# Designing a minibinder against a bacterial MaoC-like domain-containing protein

Target, a MaoC-like domain-containing protein: MTSSIVEAAIGTELPPLVKPPVTREQLHRYAEASGDYNPIHLDDEAARRVGLDGVIAHGMLSMAFLGQFIEQQIAAYPEALLAHLKVRFASMVRPGDVLTCRGRVTARSREPDGHERITIECWAENQRGERVTSGEAIVSLPSA

Starting minibinder: MHDPEQGDPAIVAKSPSGEVEADIRRSVSPEGLARARRRYRRRVRELAAESEEDVEVSLFVMFTDEDGEILFVRLGRARIRRRR

Folding the sequences together gives this model.
């Protein structure tokens, strides 16, 4: 069953986004975009020296995946906007991990300017079912 | 490679607890980017004056590529020490 964000009842899960396995190339791309070249993201031996099993992804990677998850929910509505995204990183993400983004609408309200504010609980799970990142998104949708 | 005028500006705050909070505006123009930079500078000043904890505040631009992938590109960063 597929529900659009405009029609989803509060509590109904939105269609998930399954990402391909995380790659080392993605980590290099995020280092370049963010300017964060901390070697724990790029060099396995550097990561091991600080107690990790190998490189880990930037936190912003899974946040970007949750952003994409929200954007796919509003793709049919050009005036809708992902206005706010708050996340908490609970676990490390490693090359090879397969993240599934999930979420549900938890609130809907109308703002004084006539826009609808839709609140979405969202999270990314790895292939073992662990939530590596949890978040809350707000979508702003103009009134019809 | 990524033109900042082609993305949506985002002001992103990171707390010591590891929470990250992004406030995103759809504003794909030179005027929109200039407004976002002013908002960012104002936000940095506000946090510097009142924050009770260390905070990192960055200005990003959020790009969506042709495959729908999102990339956050950093334009600026400020590290704010808690006020004593």
């Amino acid at each position: 069953m597929t529900s659009s964000i405009v029609e989803a009842a509060i509590g109904t899960e939105l269609p998930p986004l399954v990402k391909p396995p995380v790659t080392r190339e993605q980590l290099h791309r995020y280092a370049e975009a963010s300017g964060d070249y901390n070697p724990i993201h790029l060099d396995d031996e550097a990561a091991r020296r600080v107690g990790l099993d190998g490189v880990i992804a930037h936190g912003m990677l899974s946040m970007a995946f949750l952003g994409q998850f929200i954007e796919q929910q509003i793709a049919a509505y050009p005036e809708a906007l992902l206005a706010h995204l708050k996340v908490r990183f609970a676990s490390m993400v490693r090359p090879g991990d397969v993240l599934t983004c999930r979420g549900r609408v938890t609130a809907r309200s109308r703002e004084p300017d006539g826009h609808e504010r839709i609140t979405i609980e969202c999270w990314a799970e790895n292939q073992r079912g662990e939530r590596v990142t949890s978040g809350e998104a707000i979508v702003s949708l103009p009134s019809a | 490679m990524h033109d900042p005028e082609q993305g949506d500006p985002a002001i992103v705050a990171k707390s010591p607890s590891g929470e990250v909070e992004a406030d995103i505006r759809r504003s794909v123009s030179p005027e929109g980017l200039a407004r976002a930079r002013r908002r960012y500078r104002r936000r940095v000043r506000e946090l510097a004056a009142e924050s009770e904890e260390d905070v990192e505040v960055s200005l990003f631009v959020m790009f969506t590529d042709e495959d729908g992938e999102i990339l956050f590109v950093r334009l600026g960063r400020a590290r704010i020490r808690r006020r004593r």

Every structure and binding effect described here is predicted by computation, not measured.

## Design 1

With Glu21Arg and Val73Glu, the binder underperforms the starting design, our first reference, by a wide margin in silico. Glu21, on the binder's second strand, hydrogen-bonds to target His84 and lies against Lys86. Arginine loses that bond and puts a positive charge beside the lysine, a plausible source of repulsion. Binder Glu73 sits closer against target Ala33 than valine does, and its share of the loss is unknown. Neither substitution is kept.

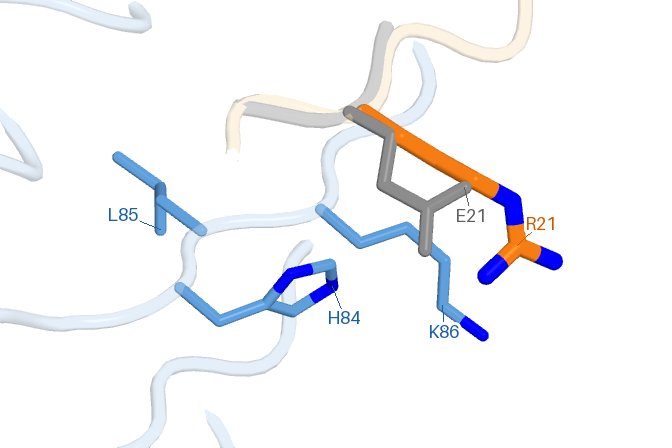
Glu21Arg near target His84, Leu85 and Lys86, with the old side chain gray, the new one orange and target residues blue. Dashes in these pictures mark polar contacts in a single prediction; the discussion ignores those that don't recur across predictions.

## Design 2

Ala22His and Gly68Asn give what is expected to be a much weaker binder. In the reference, the backbone of binder Ala22 hydrogen-bonds to target His84 and Leu85, and that of Gly68 to target Gln68. Larger side chains may crowd these close approaches, but the variant has no reliable placement in which to check. The reference stands.

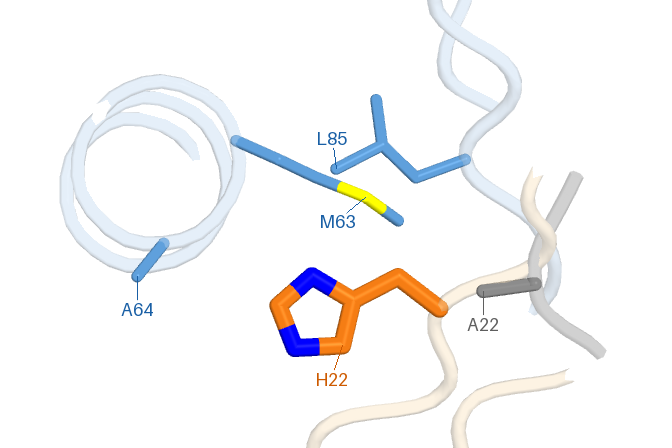
Ala22His with target Met63, Ala64 and Leu85.

## Design 3

The pair His2Leu and Asp23Pro underperforms badly in silico, leaving the binding mode uncertain. Binder His2 has no persistent target contact, and Asp23 only grazes target Ala83 and His84. However, position 23 lies between residues that pair with a target strand. Proline lacks an amide hydrogen and restricts the backbone, so it may distort that pairing. Both substitutions are dropped.

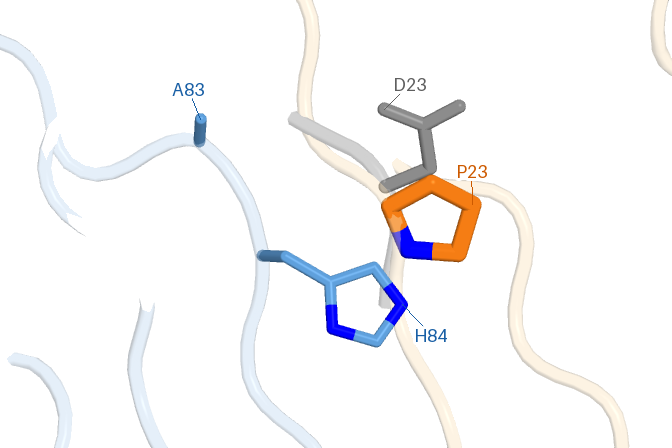
Asp23Pro beside target Ala83 and His84.

## Design 4

Combining His2Phe with Val20Ala outperforms the reference in silico. Like valine, binder Ala20 touches target Met63 and Phe89 and forms a backbone hydrogen bond with Val87. Nearby, binder Gly18 gains a backbone bond to target Phe89, so the smaller side chain may let the strands pair more fully. Binder Phe2 makes no lasting contact, though a contribution cannot be excluded. This design becomes the reference.

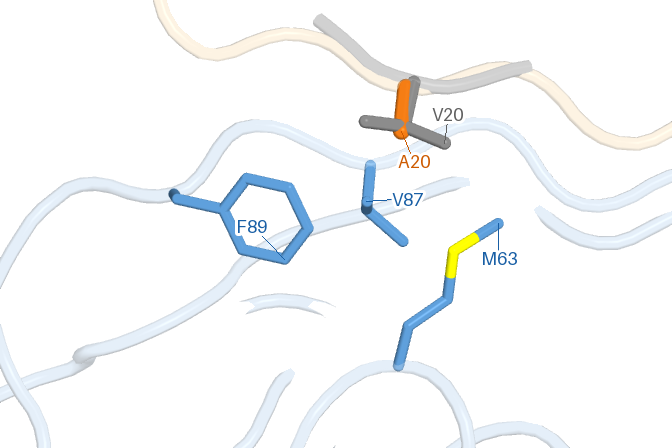
Val20Ala with target Met63, Val87 and Phe89.

## Design 5

Phe60Leu, Met62Tyr and Leu71Ile together are expected to make a far weaker binder. Binder Tyr62 gains a hydrogen bond to target Glu71 and contact with Leu82. Yet binder Leu60 scarcely reaches target Met60, which phenylalanine covers, and Ile71 gives up leucine's contact with target Tyr30. Hydrogen bonds from binder Ile70 and Arg74 also disappear or rearrange. The lost packing plausibly outweighs the gains, and the reference is unchanged.

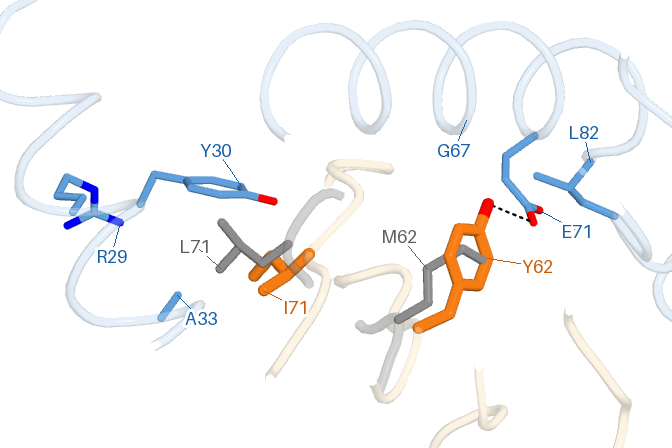
Met62Tyr and Leu71Ile among target Arg29, Tyr30, Ala33, Glu71 and Leu82.

## Design 6

A design carrying Asp23Leu, Arg26Tyr and Asp67Asn underperforms in silico. Arg26, in a binder loop, hydrogen-bonds to the backbone of target Pro78 and Ala80 and rests against Leu81. Tyrosine retains none of this, perhaps because it lacks arginine's flexible reach and multiple donors. Binder Leu23 gains contact with target His84, while Asn67 remains peripheral. We keep the reference.

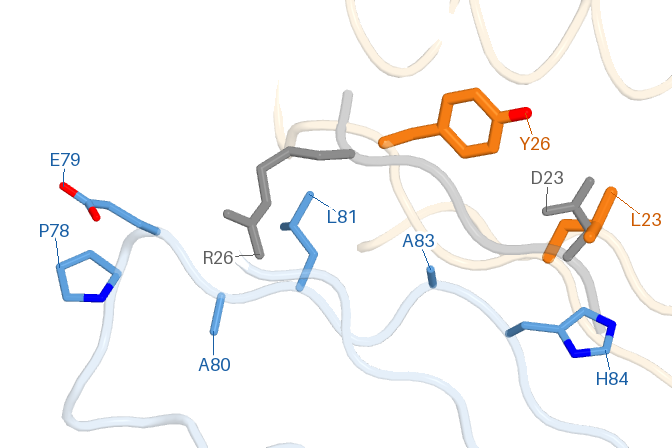
Arg26Tyr and Asp23Leu near target Pro78, Ala80, Leu81, Ala83 and His84.

## Design 7

Thr64Arg with Glu69Asp is expected to yield a stronger binder. Thr64, on the binder's third strand, has no steady partner, whereas arginine reaches target Glu71 and forms a salt bridge. Binder Asp69, though shorter than glutamate, preserves the salt bridge to target Lys19. Binder Phe2 and Phe72 also gain contact with target Ala33 and Tyr30, respectively, while Ile70 loses its bond to Tyr30. The added charge pair is a likely contributor, and both substitutions enter the reference.

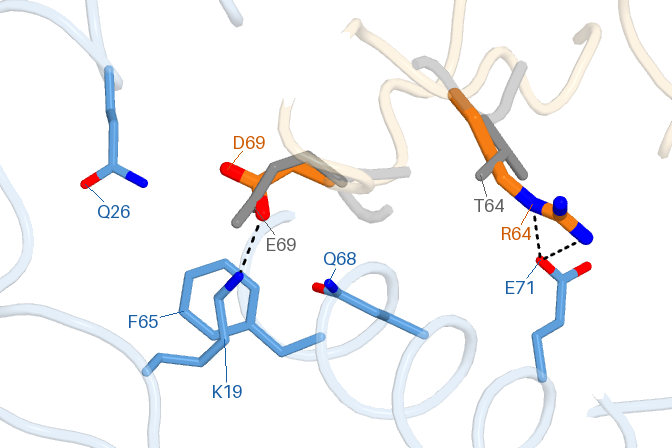
Glu69Asp and Thr64Arg with target Lys19, Gln68 and Glu71.

## Design 8

After Glu19Thr, Ile70Val and Arg74Glu, the binder underperforms in silico. Binder Thr19 still touches target Arg88, but has no charge to complement it. On the binder's fourth strand, the shorter Val70 keeps target Ala64 and Gln68 but loses Gly67, and Glu74 lacks arginine's hydrogen bonds to target Ala33 and Ser34. Any of these could matter, and none is carried forward.

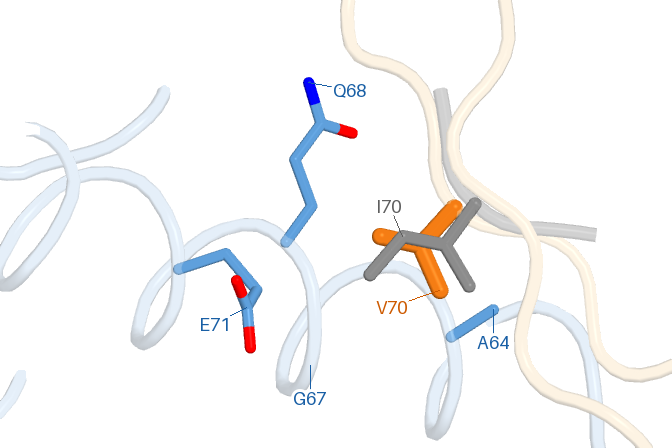
Ile70Val against target Ala64, Gly67, Gln68 and Glu71.

## Design 9

Asp23Phe, Ile70Met and Gly76Glu leave performance in silico essentially unchanged. Binder Met70 retains isoleucine's contacts and extends to target Glu71, Phe23 leans on target His84, and Glu76 finds no partner. Binder Asp69 gains a salt bridge to target Arg29, while Ala22 loses its bond to His84. Additional contacts need not bring a net gain, and the reference stays.

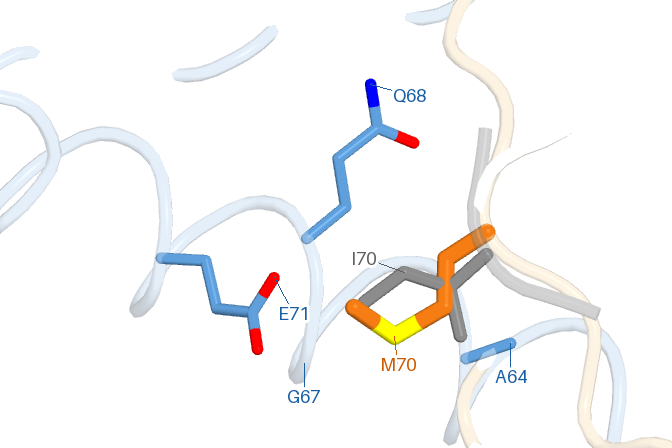
Ile70Met with target Ala64, Gly67, Gln68 and Glu71.

## Design 10

With Met62Tyr and Phe72Leu, a much weaker binder is expected. Binder Phe72 spans a largely hydrophobic patch formed by target Tyr30, Met60, Met63 and Ala64. Leucine is also nonpolar but keeps only Tyr30, suggesting that the patch needs the breadth of a ring. Binder Tyr62 merely brushes target Glu71 and, having also appeared in design 5, may share the blame. Neither substitution is retained.

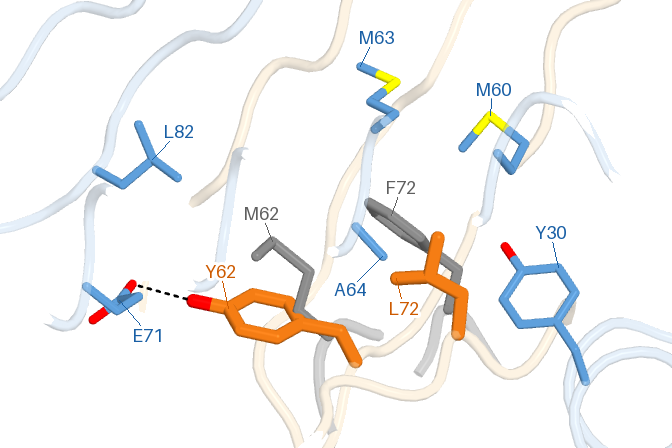
Phe72Leu and Met62Tyr near target Tyr30, Met60, Met63, Ala64, Glu71 and Leu82.

## Design 11

Arg25Glu, Phe60Tyr and Phe72Leu produce a design that underperforms in silico. Binder Tyr60 preserves the aromatic contact with target Met60, and position 25 is marginal with either side chain. Binder Leu72 makes only glancing contact with the patch that phenylalanine fills, which again points to underpacking. The reference holds.

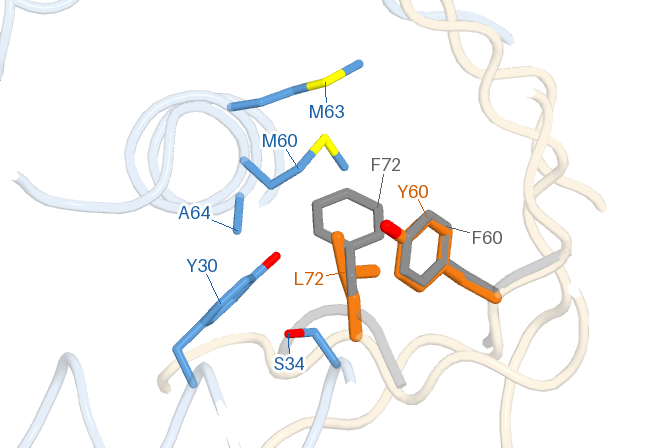
Phe72Leu and Phe60Tyr with target Tyr30, Ser34, Met60, Met63 and Ala64.

## Design 12

The combination of Val12Thr, Arg26Phe and Phe72Ala is expected to be a far weaker binder, and its position on the target is unresolved. Threonine adds polarity where binder Val12 meets target Met60. Phenylalanine cannot donate Arg26's side-chain hydrogen bonds, and alanine removes the ring from the hydrophobic patch. These possible costs cannot be separated, and all are left behind.

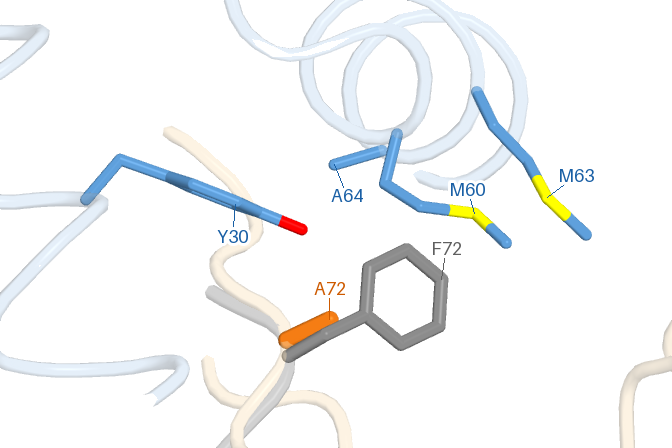
Phe72Ala beside target Tyr30, Met60, Met63 and Ala64.

## Design 13

Glu19Arg, Ala20Lys and Glu21Lys underperform severely in silico, with no dependable arrangement of the complex. In the reference, binder Glu19 and Glu21 lie against target Arg88 and Lys86, while Ala20 faces target Met63 and Phe89. The substitutions would set positive charges against a positive strand and push lysine into a nonpolar site, likely disrupting the pairing. The reference remains.

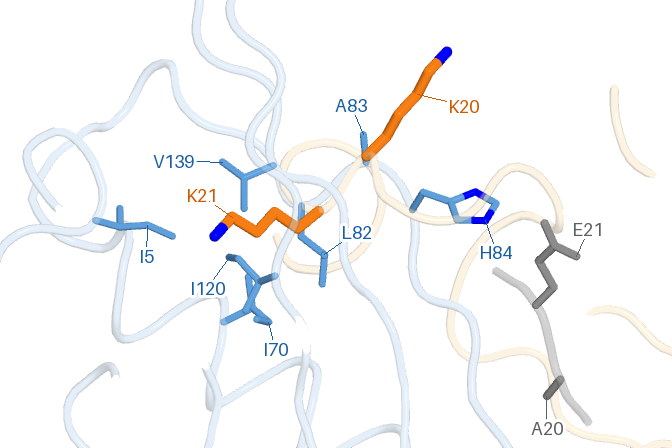
Ala20Lys and Glu21Lys overlaid on the reference pose, with target residues including Leu82, Ala83 and His84.

## Design 14

Introducing Glu19Val and Ile24Trp gives an expected binder far weaker than the reference. Binder Ile24 contacts target Leu82 and Ala83 and pairs with the backbone of Ala83. Tryptophan reaches target Met63, Gly67, Leu82 and Leu85, but pairs with Leu85 instead. The binder shifts, with Ala20 replacing Gly18 as the backbone partner of target Phe89, and Val19 hardly meets target Arg88. The bulky ring may force a poorer strand register. Both substitutions are discarded.

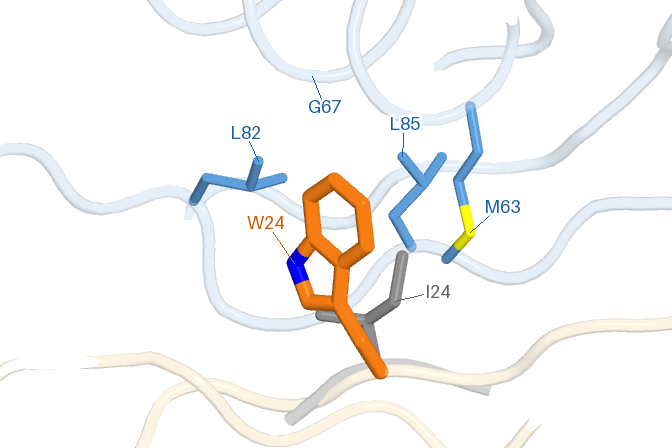
Ile24Trp near target Met63, Gly67, Leu82 and Leu85, with the old binder overlaid on the new pose.

## Design 15

Ala10Trp, Ala49Arg and Ile70Met outperform the reference in silico. Ala10, on the binder's first strand, has no stable target contact, but tryptophan reaches the hydrophobic side chains of target Leu82 and Leu85. Binder Met70 exchanges target Gln68 for Glu71 and restores the backbone bond to Tyr30. Arg49, in the binder's helix, has no target partner. Since Ile70Met also featured in the neutral design 9, tryptophan is a plausible source of the gain, though it is not tested alone. This design becomes the reference.

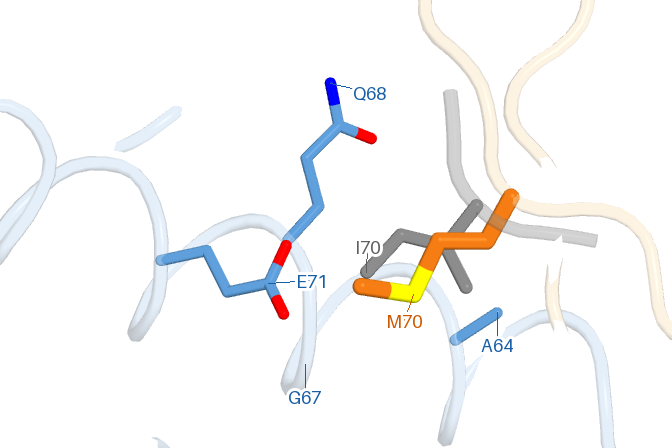
Ile70Met alongside target Ala64, Gly67, Gln68 and Glu71.

## Design 16

With Ile24Gln, Phe72Leu and Arg74Ser, the design underperforms heavily in silico. Binder Gln24 hydrogen-bonds to target Glu71 but loses the backbone pairing with Ala83. Binder Leu72 keeps target Tyr30 and Ala64 while losing Met60 and the backbone bond to Ser34. Binder Ser74 replaces arginine's bond to Ser34 with a backbone bond to target Ala33. The new polar contacts apparently do not compensate, and the reference stands.

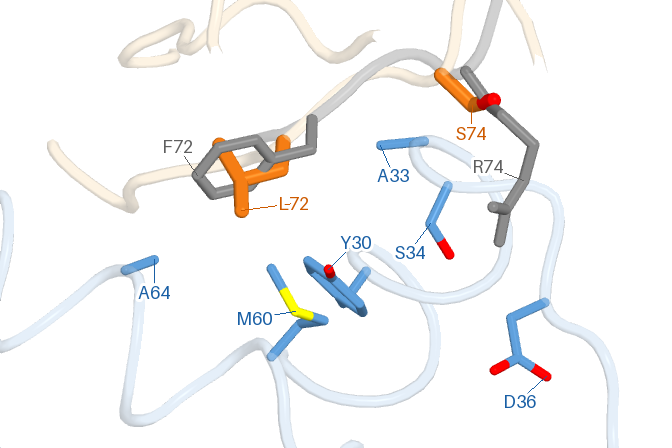
Phe72Leu and Arg74Ser near target Tyr30, Ala33, Ser34, Met60 and Ala64.

## Design 17

Ser15Thr and Val55Ser are expected to give a binder about as strong as the reference. Neither binder position engages the target consistently before or after substitution, which fits the neutral result. They are not adopted.

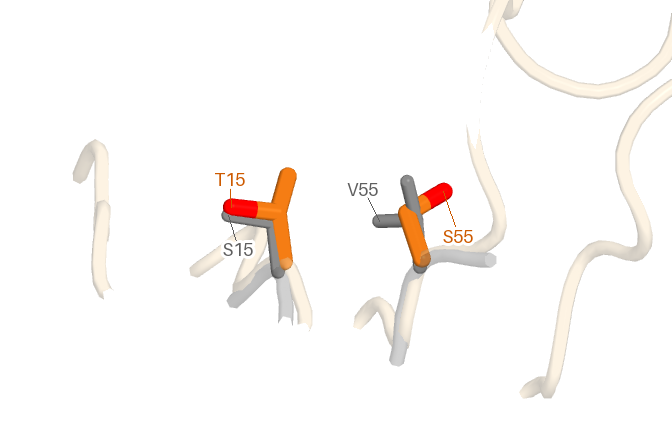
Ser15Thr and Val55Ser, with no target residue close enough to draw.

## What this target wants from a binder

Design 15 is the best overall and greatly outperforms the start in silico, with a confidently predicted interface. It carries His2Phe, Ala10Trp, Val20Ala, Ala49Arg, Thr64Arg, Glu69Asp and Ile70Met.

Final minibinder: MFDPEQGDPWIVAKSPSGEAEADIRRSVSPEGLARARRRYRRRVRELARESEEDVEVSLFVMFRDEDGDMLFVRLGRARIRRRR

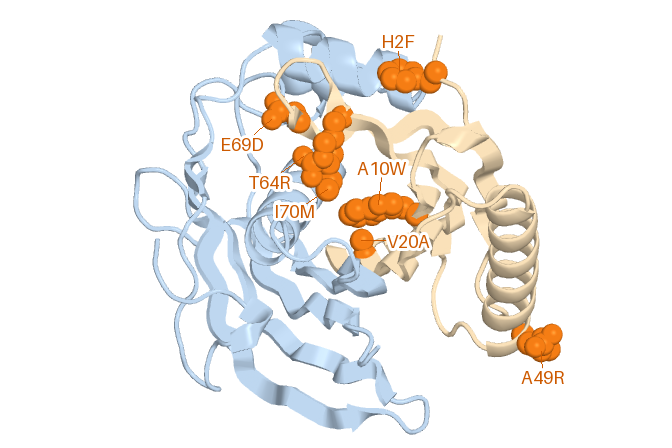
The final complex, with the target pale blue, the binder pale orange and side chains that differ from the start as orange spheres.

The predictions favor a binder strand, residues 18 to 24, paired with target Ala83 through Phe89. It suits a small side chain at 20, alanine at 22, isoleucine at 24, and glutamates at 19 and 21 facing target Arg88 and Lys86.

They also favor broad hydrophobic coverage: binder Trp10 on target Leu82 and Leu85, Val12 and Phe60 on target Met60, Met70 along target Ala64 and Gly67, Leu71 on target Tyr30, and Phe72 across target Tyr30, Met60 and Ala64. Around these, binder Arg64 complements target Glu71, binder Asp65 and Asp69 complement target Arg29 and Lys19, and binder Arg74 hydrogen-bonds to target Ser34.

Because the substitutions come in groups, individual effects remain inferences. With that caution, the predictions disfavor positive charge at binder positions 19 to 21, proline at 23, tryptophan or glutamine at 24, aromatics in place of Arg26, tyrosine at 62, and side chains smaller than phenylalanine at 72.